# Side-chain substitutions in a minibinder against a DUF7143 domain-containing protein

The surface that the binder covers on its target, a DUF7143 domain-containing protein from Pezizomycotina, is largely helical and rich in charged residues, especially lysine, with a short nonpolar loop alongside. The binder is a helical minibinder of 84 residues. All structures and binding outcomes described here are computed predictions, not measurements.

Target sequence: MRFSSALLVAGATLISAAPIEDRQANPCFVVGSTALPKEVSDAAATLKSRVTCSATVKTIQGVPDVTEGAVSFSSINFEGKGTPLAFALDKFKTTEPLAQNDLKKFQAQLDVYTATEAGIRSVGGNFASIKVPKFFLAMQVSRIQTAQGNPPKAAGQQVDHLRDKVTKNAPREAKALLDQVATLAKTLK

Starting binder sequence: MKKLFEKLEDVDKEILFKKYPKIEKKMVEIIKENPPFEEDAKEQLVDLMIENKLTSDFSLAFKFIDENYEEIKKELEEFKKKEQ

A model of the two together, with the target as the first chain:
Amino acid sequence: MRFSSALLVAGATLISAAPIEDRQANPCFVVGSTALPKEVSDAAATLKSRVTCSATVKTIQGVPDVTEGAVSFSSINFEGKGTPLAFALDKFKTTEPLAQNDLKKFQAQLDVYTATEAGIRSVGGNFASIKVPKFFLAMQVSRIQTAQGNPPKAAGQQVDHLRDKVTKNAPREAKALLDQVATLAKTLK
Amino acid sequence: MKKLFEKLEDVDKEILFKKYPKIEKKMVEIIKENPPFEEDAKEQLVDLMIENKLTSDFSLAFKFIDENYEEIKKELEEFKKKEQ
């Protein structure tokens, strides 16, 4: 069969079908054009349907204020409130018994931080500091899940692993604060 | 590259032997998808190693990956070229 300009049009059909998934409207918190690492872009895609962004309120490095449920980043923003780890230890406390903590609230706080990190990265911003409270929240979520009888199966989501990510991202935090993180990681009830 | 990972102090050599082809393929994907983001790539390589039970100590594995990162990238780039 002859495929002149029509064959090229069939190739155009292939092109339009493939890129559309990548061009679905960006998550509202991905406001820049800086490329994201795959893990970050995958997390952002997951969060797209779980969060909303303020049209008027900006937060850290110009990222729109991200909200999930009753939790907004502006209400839990670590900026200017001590060191990132000191803030996280004070703001994101668990209570005894660990299993009765509000997992959905801790998850929403984590989601808001994860979305805000993607926003910072998308504008080429400095994301080093936000990773500290983000991984601390991830550790708290994992601790609560474990106490509820649902320990994460993926190694990267387990308490010991997330404790180590907090420590790795917090090399300038006080030893006393890092010791508190280590104690929390051992407190699974 | 399997011989390089045998140098990791706490590596499980039996698991390394059994899972190396799968691990290498995933390492190529991690490097290919994160070229301007070296810290993110290093963390993902360590996550991959721990997920496969190759090692259990994040700090030790991260130090190893960080110290050998240029050699790892070079060998994975050579592997990627042979796939073409």

In the starting model, binder Glu33, Asn34 and Phe37 meet the target segment from Ala35 to Lys38. The binder's third helix presents acidic side chains to target Arg121, Lys131, Lys165 and Lys168, and its fourth helix contributes Phe58 and Phe62. Every substitution is made in the binder, and each mutant is compared with the template, the best design up to that point.

## 1. Positions 58 and 62

A note on tyrosine in place of Phe58 and glutamine in place of Phe62: predicted binding goes down. In the template, Phe58 lies against target His161, Asp164, Lys165 and Lys168, and Phe62 also touches that last lysine. The mutant cannot be placed reliably on the target. Both substitutions add polarity, which may suit the hydrocarbon stems of the lysines poorly.

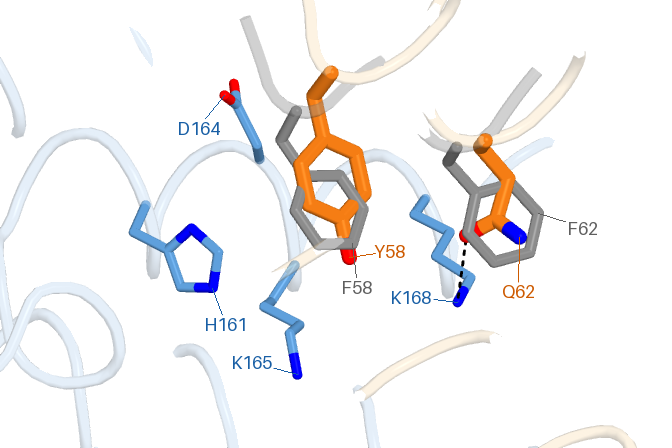
Tyrosine in place of Phe58 and glutamine in place of Phe62 near target His161, Asp164, Lys165 and Lys168, with old side chains gray, new ones orange and target residues blue. Each close-up shows one of several predicted models, with close polar atoms joined by dashes; some don't hold up in repeat predictions, and the text doesn't count them.

## 2. Positions 51, 58 and 62

For arginine in place of Glu51, leucine in place of Phe58 and alanine in place of Phe62, the prediction is weaker binding. Template Glu51 touches target Ala154 and hydrogen-bonds to the backbone of Ala155. With no dependable model of the mutant complex, the cause could be positive charge near a basic surface, the removal of two aromatic rings, or both.

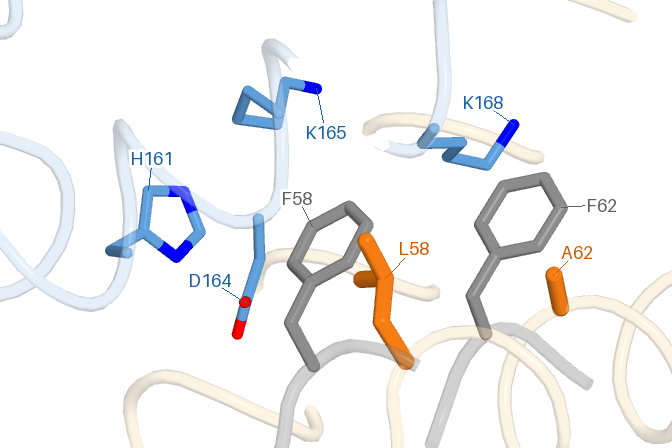
Leucine in place of Phe58 and alanine in place of Phe62, with target His161, Asp164, Lys165 and Lys168.

## 3. Positions 33, 51 and 58

With histidine in place of Glu33, leucine in place of Glu51 and glutamate in place of Phe58, modelled affinity decreases sharply. The binding mode becomes uncertain. Histidine alters a second-helix contact with target Lys38, leucine lacks the hydrogen-bonding group of binder Glu51, and glutamate puts a charge where a ring meets target Asp164. Any of these may contribute.

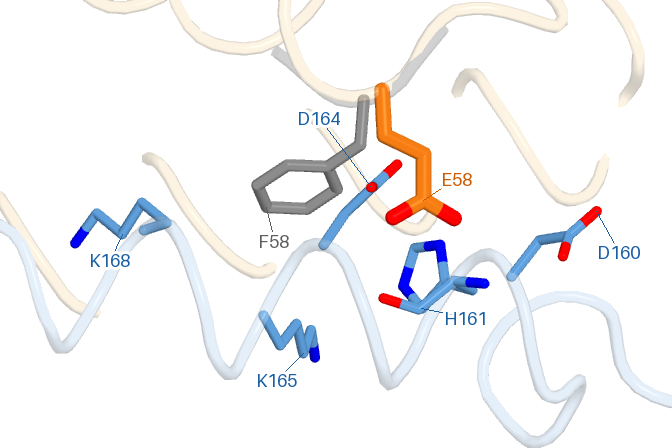
Glutamate in place of Phe58, overlaid on the template's pose, with target Asp160, His161, Asp164, Lys165 and Lys168.

## 4. Positions 33 and 59

On introducing glutamine in place of Glu33 and phenylalanine in place of Ser59, predicted binding goes up. Binder Gln33 keeps the contact with target Lys38. On the fourth helix, Ser59 has no consistent partner, whereas the new ring rests against target Asp164, Thr167 and Lys168. This added packing plausibly explains the gain, although neither substitution is tested alone. Both enter the template.

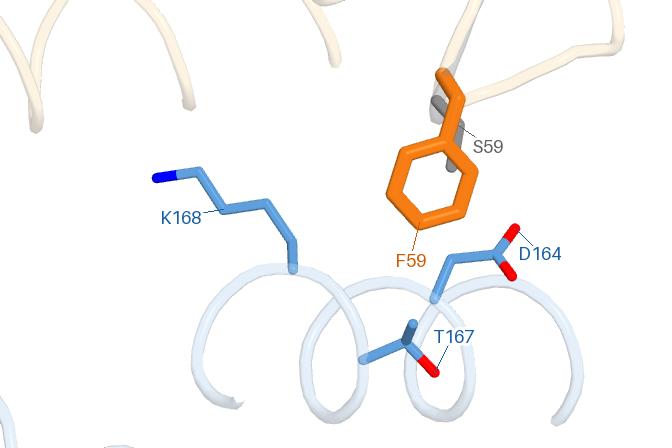
Phenylalanine in place of Ser59, with target Asp164, Thr167 and Lys168.

## 5. Positions 33 and 43

For glutamate in place of Gln33 and aspartate in place of Glu43, the prediction is stronger binding. The restored Glu33 still touches target Lys38, and binder Asn34 recovers its hydrogen bond to that residue's backbone. The shorter Asp43 keeps a salt bridge to target Lys168 but here loses the one to Lys131, so the contacts only partly explain the improvement. This mutant becomes the template.

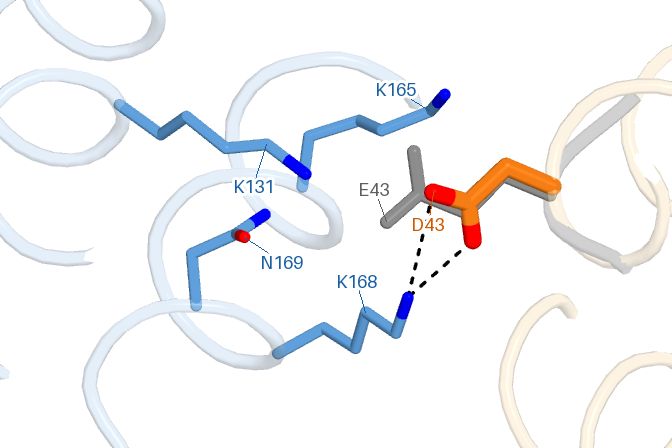
Aspartate in place of Glu43, with target Lys131, Lys165, Lys168 and Asn169.

## 6. Positions 47 and 59

With asparagine in place of Asp47 and tyrosine in place of Phe59, computed affinity decreases greatly. Template Asp47, on the third helix, forms a salt bridge with target Lys165 and a hydrogen bond with His161, despite lying near target Glu39. The mutant has no convincing bound arrangement. Neutralizing the acid may cost more than it relieves, though the tyrosine hydroxyl could also be responsible.

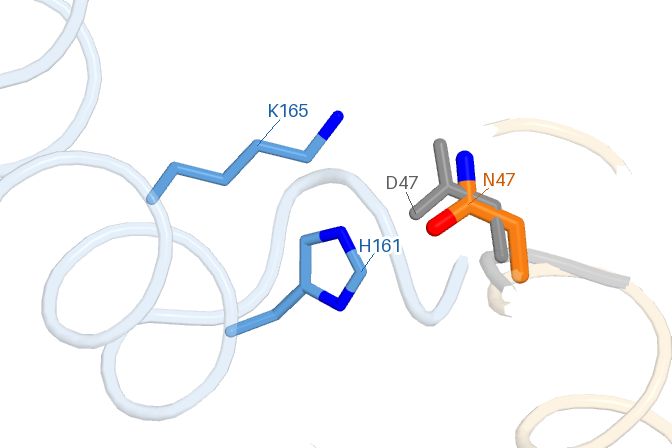
Asparagine in place of Asp47, with target His161 and Lys165.

## 7. Positions 37, 51 and 58

On introducing glutamine in place of Phe37, arginine in place of Glu51 and isoleucine in place of Phe58, predicted binding goes down steeply. Phe37 normally reaches from a binder loop onto target Ala35, Leu36 and Pro37. The mutant's placement is unresolved, perhaps because it loses aromatic packing at two sites while also reversing a charge.

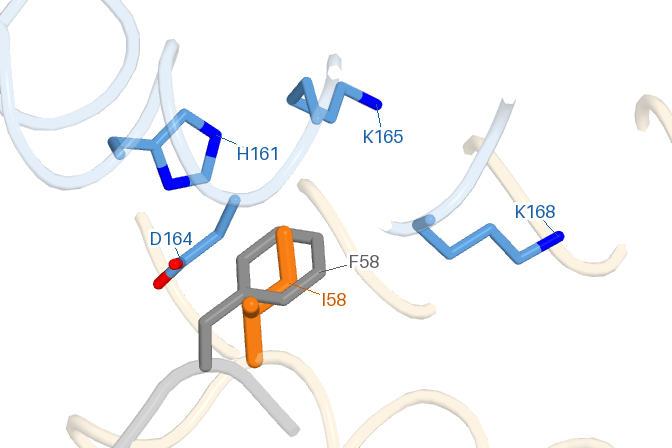
Isoleucine in place of Phe58, with target His161, Asp164, Lys165 and Lys168.

## 8. Positions 40 and 59

For glutamate in place of Asp40 and glutamine in place of Phe59, the prediction is much weaker binding. Template Asp40 sits against target Pro37 and pairs with Arg121. The mutant's contacts cannot be assigned, but the longer acid may fit this site poorly despite keeping its charge, and glutamine gives up the ring at position 59.

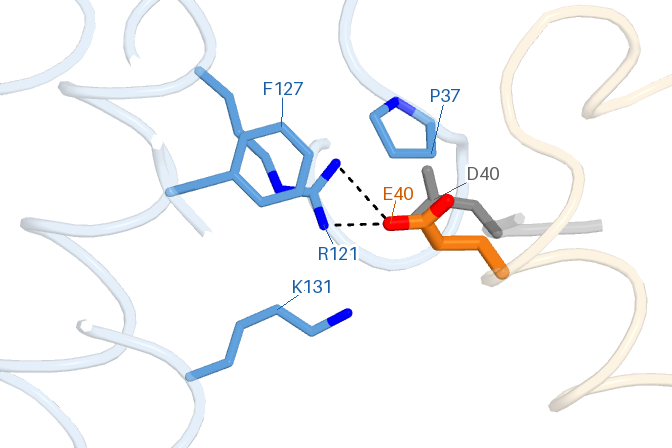
Glutamate in place of Asp40, with target Pro37, Arg121, Phe127 and Lys131.

## 9. Positions 40 and 51

With leucine in place of Asp40 and aspartate in place of Glu51, modelled affinity decreases markedly. No trustworthy complex emerges. Leucine cannot form the salt bridge to target Arg121, and aspartate may be too short to reach the backbone of target Ala155.

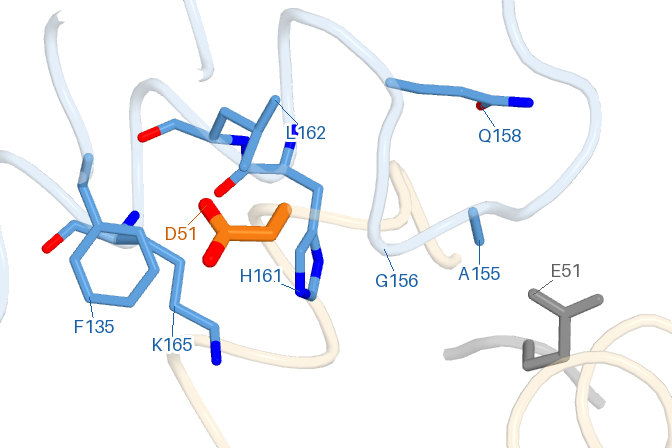
Aspartate in place of Glu51, overlaid on the template's pose, with target residues including Ala155, Gly156, His161 and Lys165.

## 10. Positions 33, 37 and 59

A note on tyrosine in place of Glu33, tryptophan in place of Phe37 and tyrosine in place of Phe59: predicted binding goes down sharply. Binder Tyr33 and Trp37 keep their predecessors' partners, but Asn34 loses its hydrogen bond to target Lys38. Binder Tyr59 hydrogen-bonds to target Thr167 and the Asp164 backbone, while its packing shrinks to Asp164 alone. The new polar contacts apparently fail to offset the other changes.

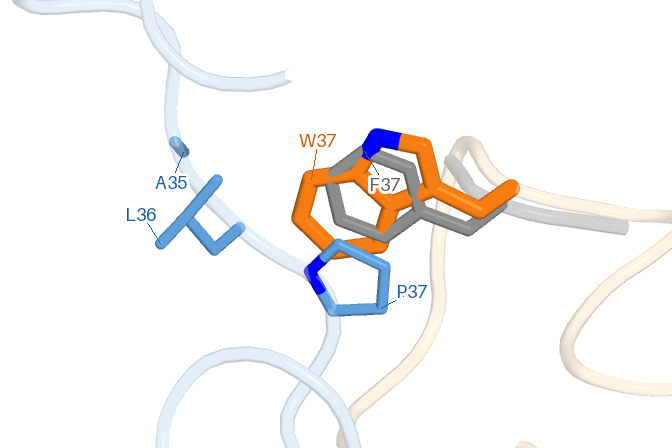
Tryptophan in place of Phe37, with target Ala35, Leu36 and Pro37.

## 11. Positions 33 and 59

For tyrosine in place of Glu33 and asparagine in place of Phe59, the prediction is far weaker binding. Binder Tyr33 still meets target Lys38, though without a complementary charge. Asn59 only grazes target Asp164 and leaves Thr167 and Lys168 untouched, which suggests that lost packing contributes.

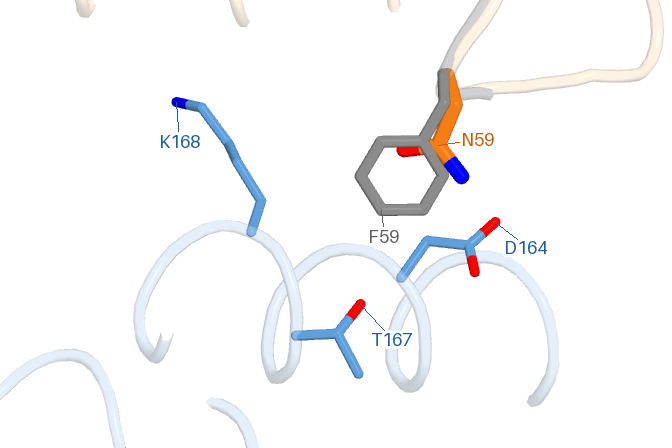
Asparagine in place of Phe59, with target Asp164, Thr167 and Lys168.

## 12. Positions 40 and 59

With tryptophan in place of Asp40 and arginine in place of Phe59, computed affinity decreases steeply. The binder's position on the target is poorly defined. A bulky neutral ring replaces the partner of target Arg121, and the new arginine may be repelled by target Lys168.

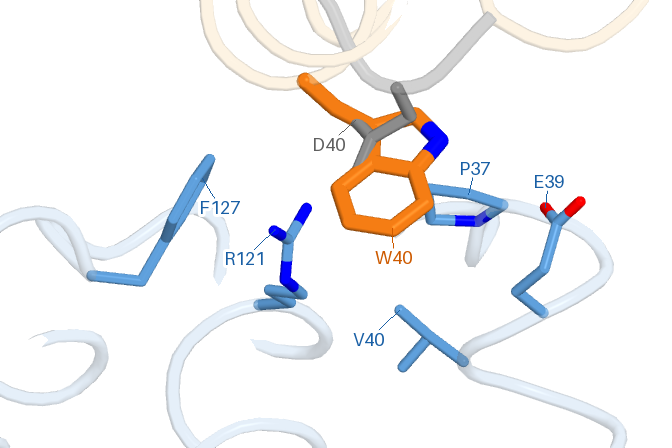
Tryptophan in place of Asp40, with target Pro37, Glu39, Val40, Arg121 and Phe127.

## 13. Positions 37 and 59

On introducing tyrosine in place of Phe37 and serine in place of Phe59, predicted binding goes down substantially. Binder Tyr37 adds a hydrogen bond to the backbone of target Ala35 but loses contact with Leu36, and Ser59 scarcely reaches target Asp164. Reduced packing at both sites may outweigh a new contact between binder Ile50 and target Ala155.

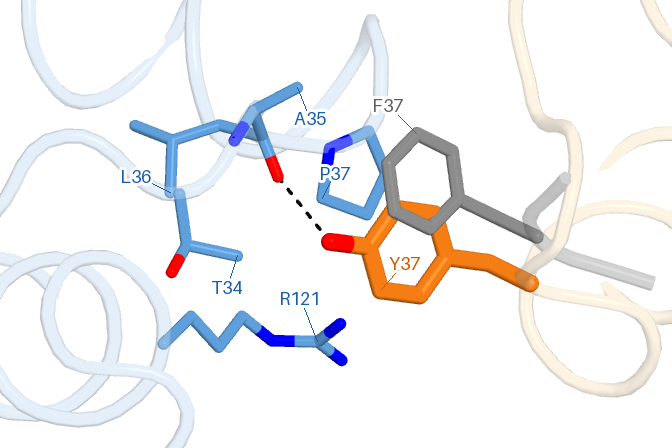
Tyrosine in place of Phe37, with target Thr34, Ala35, Leu36, Pro37 and Arg121.

## 14. Positions 33 and 47

For glutamine in place of Glu33 and tyrosine in place of Asp47, the prediction is much weaker binding. The mutant cannot be docked with confidence. Because Gln33 is tolerated in mutant 4, the likelier cause is the tyrosine, which adds bulk near target His161 and removes the charge paired with target Lys165.

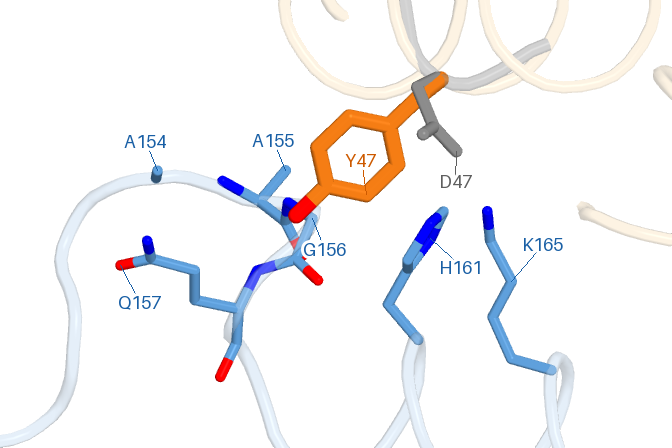
Tyrosine in place of Asp47, overlaid on the template's pose, with target residues including Ala154, Ala155, His161 and Lys165.

## 15. Positions 35, 44 and 62

With lysine in place of Pro35, glutamate in place of Gln44 and tyrosine in place of Phe62, modelled affinity increases. Neither residue at loop position 35 contacts the target consistently, and binder Tyr62 preserves the packing against target Lys168. Binder Glu44 meets target Glu39 more fully than glutamine does, yet brings like charges together. These contacts do not readily explain the gain. All three substitutions are kept.

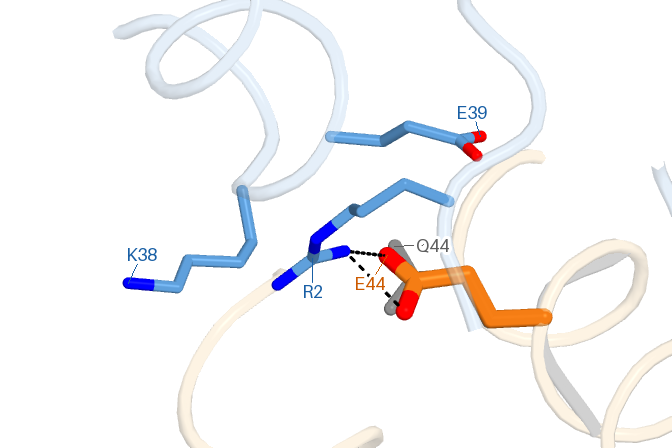
Glutamate in place of Gln44, with target Arg2, Lys38 and Glu39.

## The resulting design and what the target favors

Mutant 15 is the best design overall, with a confidently modelled interface and far better predicted binding than the starting binder. It differs from the start by Lys35, Asp43, Glu44, Phe59 and Tyr62, and in this model Asp43 pairs with both Lys131 and Lys168 of the target.

Final binder sequence: MKKLFEKLEDVDKEILFKKYPKIEKKMVEIIKENKPFEEDAKDELVDLMIENKLTSDFFLAYKFIDENYEEIKKELEEFKKKEQ

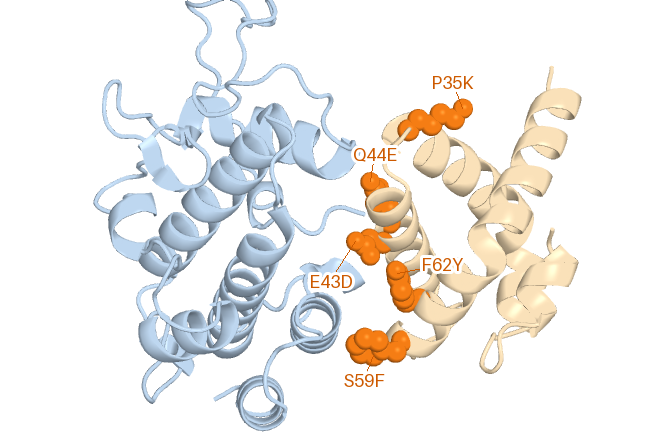
The final complex, with the target pale blue, the binder pale orange and side chains that differ from the start as orange spheres.

The predictions favor an acidic third helix flanked by aromatic packing. Phenylalanine is preferred at binder position 37, against the target's nonpolar loop, and at 58 and 59, along the target helix from His161 to Lys168. Position 62 accommodates phenylalanine or tyrosine. Between these patches, the best design uses aspartates at 40, 43 and 47 to pair with the target's arginine and lysines, and glutamate at 51 to reach the backbone of target Ala155. Binder Glu33 and Asn34 engage target Lys38.

The predictions argue against polar or charged replacements for the phenylalanines at 37, 58 and 59, against aliphatic residues at 58, and against neutralizing or resizing the acids at 40, 47 and 51. Because every mutant combines substitutions, these preferences remain inferences. Taken together, they favor keeping the salt bridges and broad ring packing over trading that packing for extra hydrogen bonds.